User: The target is a bacterial PqqD family protein: MAILPMPQTALVLVADVSVIFRSDANGGGVLYHPGSDRAYSVNQLGASIWMLLRKEISSGEIISQMQASLSPDNPPSLREDVEAFLASLVENELAHASE
The starting nanobody, numbered sequentially along its chain, is: DVQLVESGGGLVHPGGSLRLSCAASGRTDSIRSDGWFRQAPGKDREFVAAILANGVFTYYADSVQGRFTISRDNDKNSVYLQMNSLKPEDTAVYYCAASERVRRLYREEDYEYWGRGTQVTVSS

Here is the predicted structure of the unmutated complex.
């Protein structure tokens, strides 16, 4: 029996159109969701992924582009890190799955 | 299971700083997010700060934004709360919390594991 239904990791994802991103000097930034009046901070990896979400893109393509960008020094946790971040964006209504 | 132990609390004057630590043990590789909550005497427990285990994503309560910084040391399975510019209203028992799932960061019901708390007192 599955205790934890796997959330759809999304076939295609895209940033919520209302979310405002402001980069900082360290390569990260702030995501502001005006509907909920909440501001979230992201590091360099999160900011890079956010830029890819400006248009519809699959989680697999995001991982592939990040792997290429970091090659050959890809951290072994990169896939898990990207997947966790994307899930958190969806859970907090900052991004949406596009079917 | 996961066990969480907070440390670093104490007495400090207004404007001072403290650094809280939360050491995790047990099935620590299952942790996906960490949070800090606090409870002042006679009040409900409230959200302070949260971070994804990989450090990519953080969130702060409005009352502490700009003064507190949450961080994680992946090698030590420890979460920290750097508290600067402390005010008397920051006086509370501070609890660290952890979840095995990626959840909404600010909801206490989304955290499965809790420490026993550490007292922070800000007083002249």
């Amino acid at each position: 029996m599955a205790i934890l239904p796997m959330p759809q990791t999304a076939l295609v994802l895209v940033a919520d159109v209302s979310v405002i991103f402001r980069s900082d000097a360290n390569g990260g930034g702030v995501l502001y969701h005006p509907g909920s009046d909440r501001a979230y901070s992201v590091n360099q990896l999160g900011a890079s992924i956010w830029m890819l979400l400006r248009k519809e893109i699959s989680s697999g393509e995001i991982i592939s582009q990040m792997q290429a960008s970091l090659s050959p020094d890809n951290p072994p946790s990169l896939r898990e890190d990207v997947e966790a971040f994307l899930a958190s964006l969806v859970e907090n209504e900052l991004a949406h799955a596009s079917e | 299971d996961v066990q969480l132990v907070e440390s670093g609390g104490g007495l400090v004057h207004p404007g001072g700083s403290l650094r809280l630590s939360c050491a995790a043990s047990g099935r620590t590789d299952s942790i996906r997010s960490d949070g800090w909550f606090r409870q002042a005497p006679g009040k409900d427990r409230e959200f302070v700060a949260a971070i994804l285990a990989n450090g990519v994503f953080t969130y702060y309560a409005d009352s502490v934004q700009g003064r507190f910084t949450i961080s994680r040391d992946n090698d030590k399975n420890s979460v920290y709360l750097q508290m600067n510019s402390l005010k008397p209203e920051d006086t509370a028992v501070y609890y660290c919390a952890a979840s095995e799932r990626v959840r909404r960061l600010y909801r206490e019901e989304d955290y499965e594991y809790w420490g026993r708390g550490t007292q922070v007192t800000v007083s002249s």

Model: Every structure and binding outcome discussed here is a computational prediction, not a measurement.

User: How does the nanobody fare with G55R and Y59F in CDR2?

Model: It ranks far lower, with no reliable placement on the target. G55 only grazes target N43, while Y59 hydrogen-bonds to target R38 and rests against R38, A39 and Y40. Arginine may crowd the site, and phenylalanine lacks tyrosine's hydroxyl, but the effects cannot be separated.

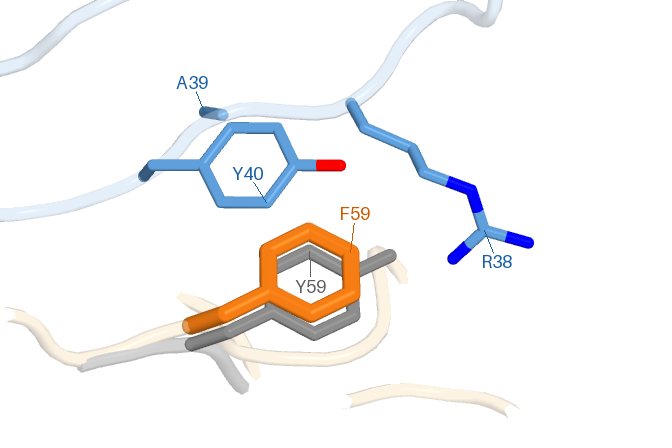
Y59F near target R38, A39 and Y40, with the old side chain gray, the new one orange and the target blue. Here and below, any dashes link polar atoms that lie close in one sampled model; some don't hold up in repeat predictions, and the text doesn't count them.

User: What about V56F with F57H, also in CDR2?

Model: Predicted binding is much weaker, and the pose is uncertain. V56 pairs its backbone with target N43. F57 fills a largely hydrophobic patch formed by target Y40, V42, F85, S88, L89 and L94, which probably suits the smaller, more polar histidine poorly.

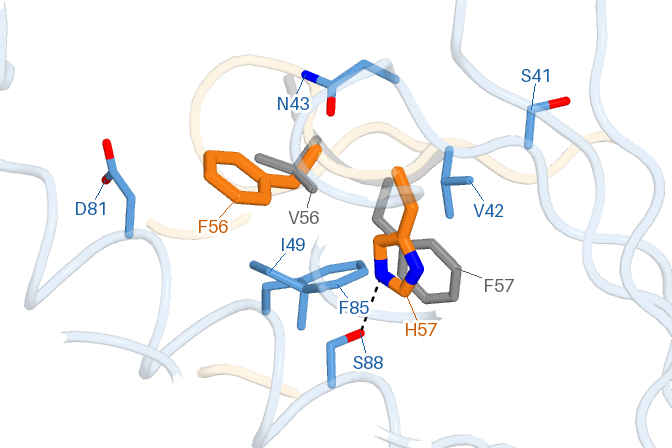
V56F and F57H among target V42, N43, I49, F85 and S88.

User: And R103H with Y106Q in CDR3?

Model: This mutant ranks worse and has no dependable pose. R103 only skims target S88, E91 and N92, and Y106 leans on target R38. Losing that ring against the arginine may matter, though either swap could be responsible.

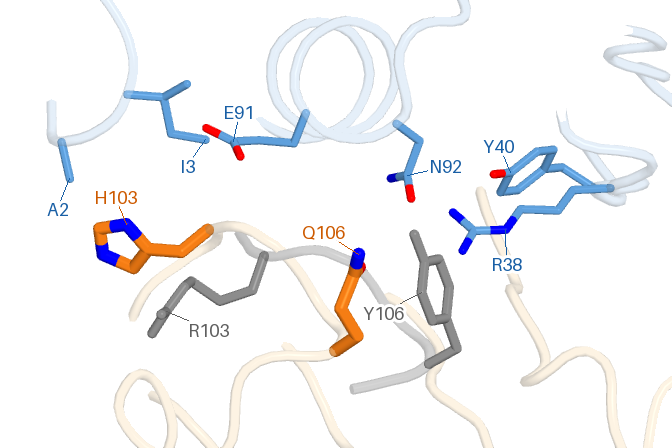
R103H and Y106Q near target R38, Y40, E91 and N92.

User: What do F57D and R104E do?

Model: They are computed to be very unfavorable, leaving the binding mode unresolved. Aspartate would bury a charge in F57's hydrophobic patch. In CDR3, R104 hydrogen-bonds to the backbone of target E91 and forms a salt bridge with target E93, so glutamate could turn attraction into repulsion.

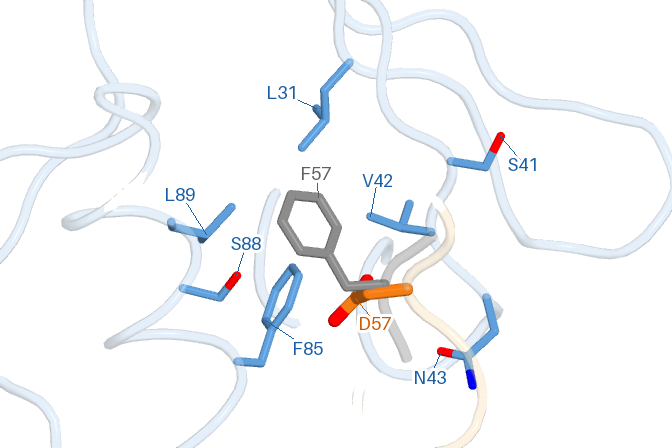
F57D laid onto the earlier design's pose, near target V42, F85, S88 and L89.

User: How does V56F do alongside T58M?

Model: The mutant ranks higher and becomes the working design. Both positions keep their backbone hydrogen bonds, 56 to target N43 and 58 to target S41. Valine touches target N43 and F85, whereas the ring reaches L45, I49, D81 and F85. M58 adds contact with target S41 and V42. More buried nonpolar surface is the likely benefit, and F57H now looks the likelier cause of the earlier drop with V56F.

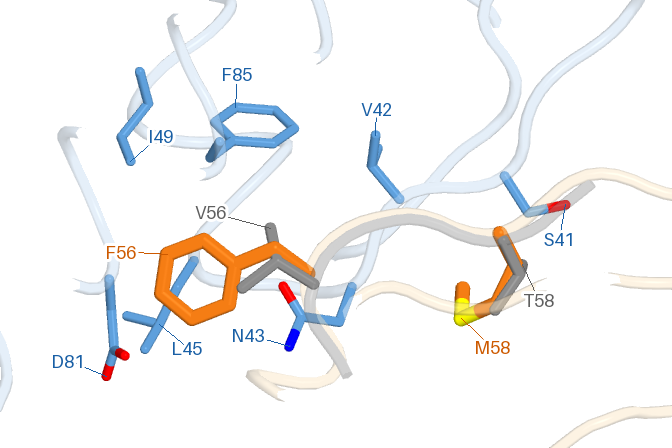
V56F and T58M with target S41, V42, N43, L45, I49 and F85.

User: What happens with N54S, G55Y and R103L?

Model: Predicted affinity is lower than for the working design. S54 still touches target D81 but loses asparagine's hydrogen bond to its backbone. Y55 merely keeps glycine's backbone bond to target N43, and L103 stays peripheral. New contacts, F56 with target V82 and an R104 salt bridge with target E91, do not make up the difference.

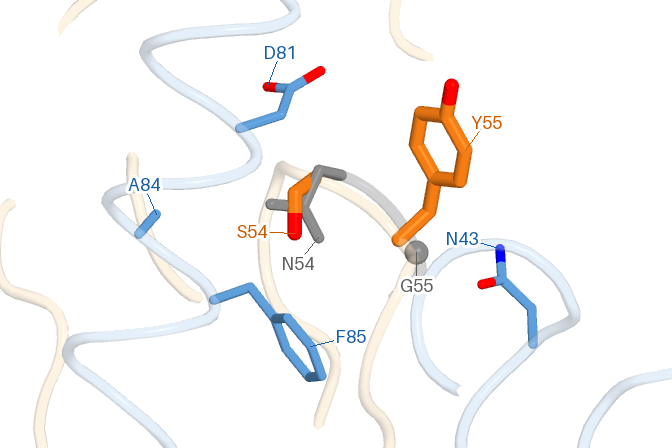
N54S and G55Y near target N43, D81, A84 and F85.

User: And L52N in CDR2 with L105F in CDR3?

Model: The pair ranks much worse, and no trustworthy pose emerges. L52 lies against target F85 and S88, while L105 hardly reaches target N92. Asparagine gives up nonpolar contact and phenylalanine adds bulk, but the cause remains unclear.

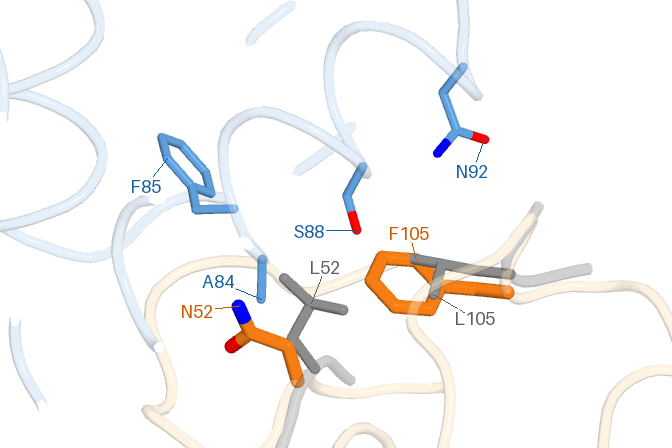
L52N and L105F near target A84, F85, S88 and N92.

User: How about G55S with Y106M?

Model: This mutant ranks lower. The contacts explain little: S55 keeps the backbone bond to target N43, M106 meets target R38 as tyrosine does, and F56 gains target V82. Glycine may allow a loop shape that other residues strain to adopt.

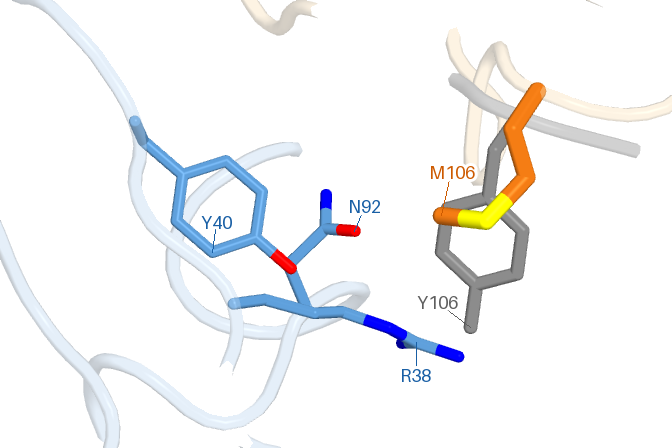
Y106M near target R38, Y40 and N92.

User: What comes of F57G and V102Y?

Model: Predicted binding is far weaker, with no settled pose. Glycine removes the ring that fills the patch around target F85, L89 and L94. In CDR3, V102 sits against A84, A87 and S88 on a target helix, where tyrosine adds bulk. The emptied patch seems the more obvious cost.

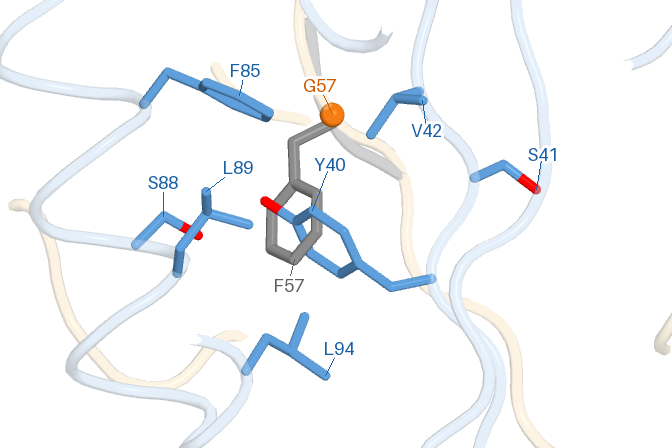
F57G with target Y40, V42, F85, S88, L89 and L94.

User: And L52I, G55K and F57W together?

Model: They rank far lower, and the complex cannot be modelled reliably. Isoleucine changes the branching next to target F85 and S88, lysine replaces the glycine by target N43, and tryptophan may be too large for F57's pocket. No swap can be singled out.

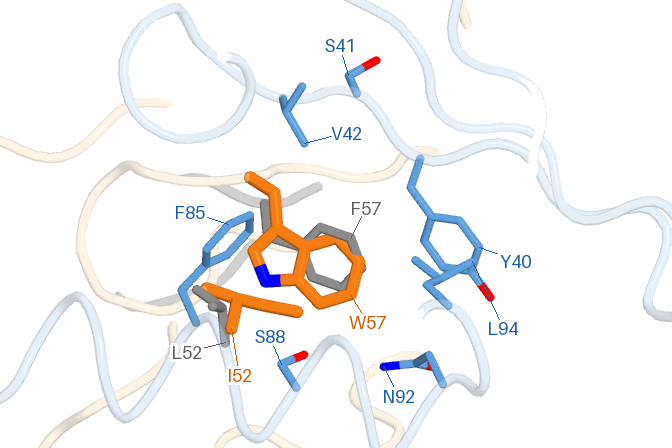
L52I and F57W among target Y40, V42, F85, S88 and L94.

User: What about D34T in CDR1, with N54S and V102L?

Model: Predicted affinity is higher, so this is the new working design. The contacts do not show why. Position 34 has no lasting target contact before or after, S54 gives up the hydrogen bond to target D81, and L102 retains only target A84. F56 gains target V82 while F57 loses target V42. N54S is evidently tolerable, which shifts suspicion in its earlier mutant toward G55Y or R103L.

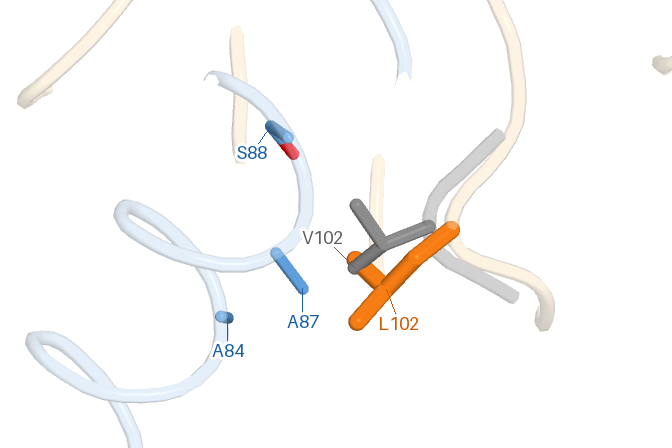
V102L beside target A84, A87 and S88.

User: How do L52D and Y106E fare?

Model: They rank far better and are carried into the working design. D52 trades leucine's contact with target F85 for a hydrogen bond to target S88, and E106 forms a salt bridge with target R38, which tyrosine only leans on. S54 now reaches target F85, and F56 gains target N43 and G46 while leaving V82. L102 loses target A84, and R104 its bond to target E91. The acids' charge may be what counts, since mutants with their neutral counterparts, N52 and Q106, rank worse, but neither acid is tested alone.

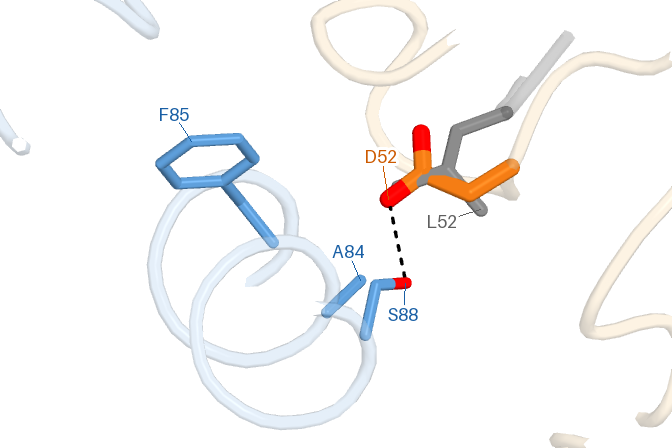
L52D beside target A84, F85 and S88.

User: What is the effect of G55T with F56L?

Model: It is computed to be strongly unfavorable. Both backbone bonds to target N43 survive, but leucine misses target I49 and D81, which the ring reaches, and D52 sits less snugly against target S88. An underfilled pocket and the loss of glycine could both contribute.

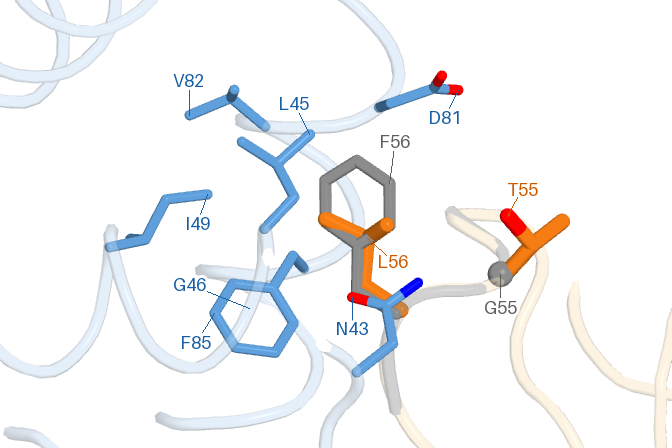
G55T and F56L with target N43, L45, G46, I49, D81 and F85.

User: And D29S in CDR1 with A53S in CDR2?

Model: The ranking is essentially unchanged, and the working design stays. Position 29 has no stable target contact, and either residue at 53 just brushes target D81 and A84. L102 gains a backbone bond to target N92, and R104 is no longer near the like-charged target R38, with no evident net benefit.

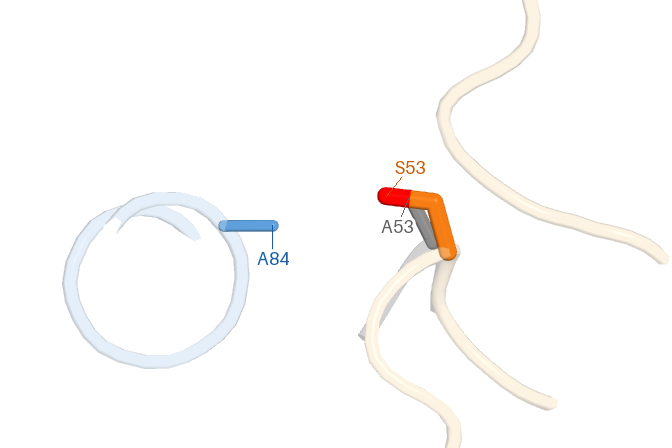
A53S next to target A84.

User: What do F57Y, Y59E and L102Y give?

Model: They give much weaker predicted binding, which the contacts do not readily explain. Y57 keeps phenylalanine's neighbors and hydrogen-bonds to target N92. E59 replaces a hydrogen bond to target R38 with a salt bridge but loses target A39. Y102 adds target A84 to A87 and E91. Burying a hydroxyl at 57 may cost more than its bond returns.

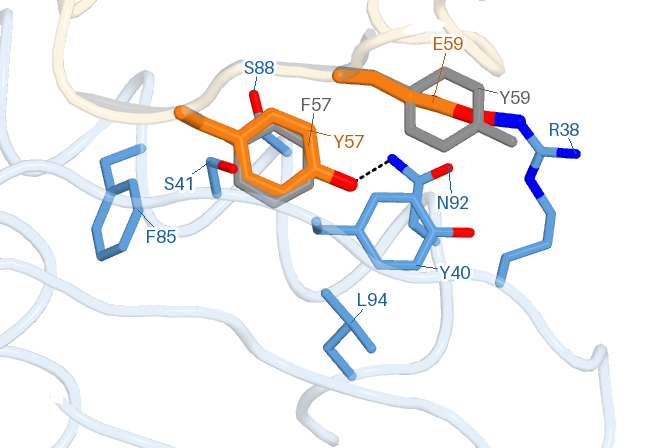
F57Y and Y59E with target R38, Y40, F85, S88, N92 and L94.

User: How about G55F with F56H?

Model: The mutant ranks far worse. The pose shifts, with F55 taking over the backbone pairing with target N43 and the pocket of target L45, G46, I49 and F85, while H56 touches only N43. S54 gains hydrogen bonds to target N43 and D81 but leaves F85, and D52 loses target S88 altogether. Filling the pocket from position 55 apparently pulls the loop out of register.

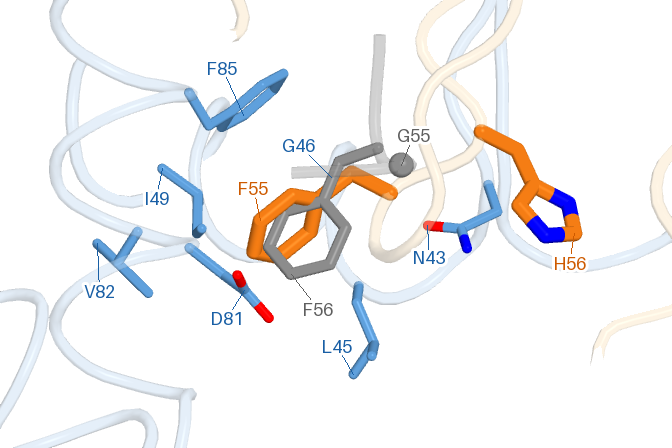
G55F and F56H with target N43, L45, G46, I49, V82 and F85.

User: And F56Y with Y59L?

Model: Predicted affinity is about the same, so neither swap is kept. Y56 reproduces phenylalanine's contacts, suggesting that this pocket accepts either ring. L59 loses target A39 and the hydrogen bond to target R38 but still touches target Y40, so that bond looks dispensable.

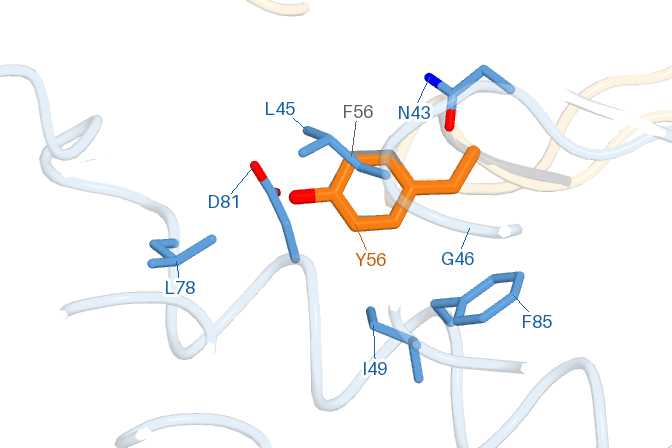
F56Y with target N43, L45, G46, I49, D81 and F85.

User: What happens with Y59R and R104G?

Model: The mutant ranks about level with the working design and is not adopted. R59 touches target Y40 and hydrogen-bonds to the backbone of target A39, but brings positive charge close to target R38. G104 loses steady target contact, removing a similar pairing of like charges with R38. The two effects may cancel.

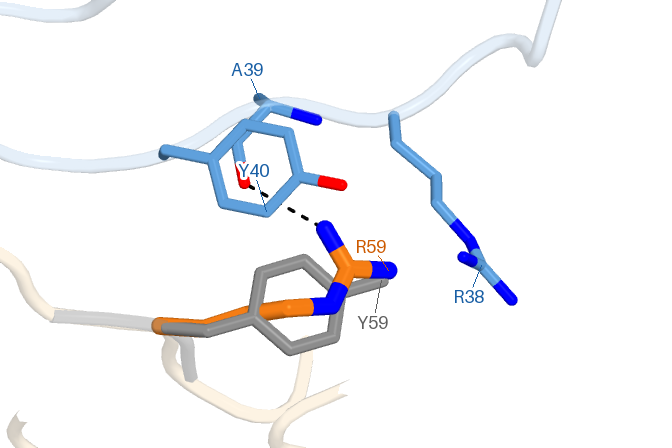
Y59R beside target R38, A39 and Y40.

User: Which design is best overall?

Model: The working design with D34T, L52D, N54S, V56F, T58M, V102L and Y106E ranks far higher than the start, and its interface is predicted with confidence.
Its sequence is: DVQLVESGGGLVHPGGSLRLSCAASGRTDSIRSTGWFRQAPGKDREFVAAIDASGFFMYYADSVQGRFTISRDNDKNSVYLQMNSLKPEDTAVYYCAASERLRRLEREEDYEYWGRGTQVTVSS

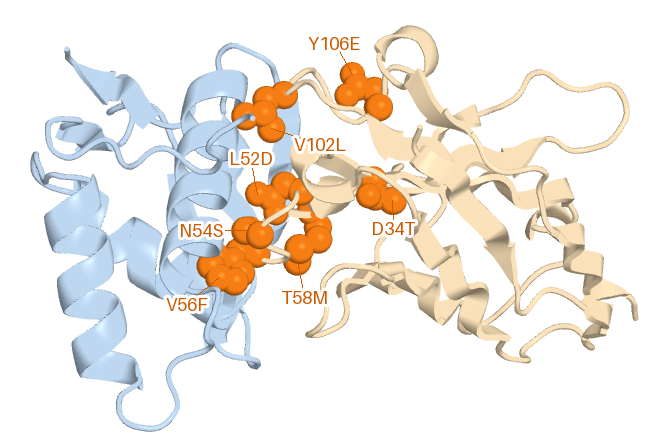
The whole final complex, with the target pale blue, the binder pale orange and side chains that differ from the start as orange spheres.

User: What does this target want from a binder?

Model: The predictions favor an interface carried by CDR2, with backbone bonds from binder 55 and 56 to target N43 and from 58 to target S41. Two rings flank target F85: phenylalanine or tyrosine at 56, reaching target L45 and I49, and phenylalanine at 57, reaching target Y40, L89 and L94. M58 covers target S41 and V42.

Around that core, they favor matched polar partners: binder D52 with target S88 and E106 with target R38. Framework K76 also forms a salt bridge with target D81. Binder 29, 53, 59 and 104 appear more forgiving.

They argue against replacing G55 or F57, since every mutant that does so ranks lower, and against leucine or histidine at 56. Because swaps always come in combination, these preferences are inferences, best supported where the pattern repeats.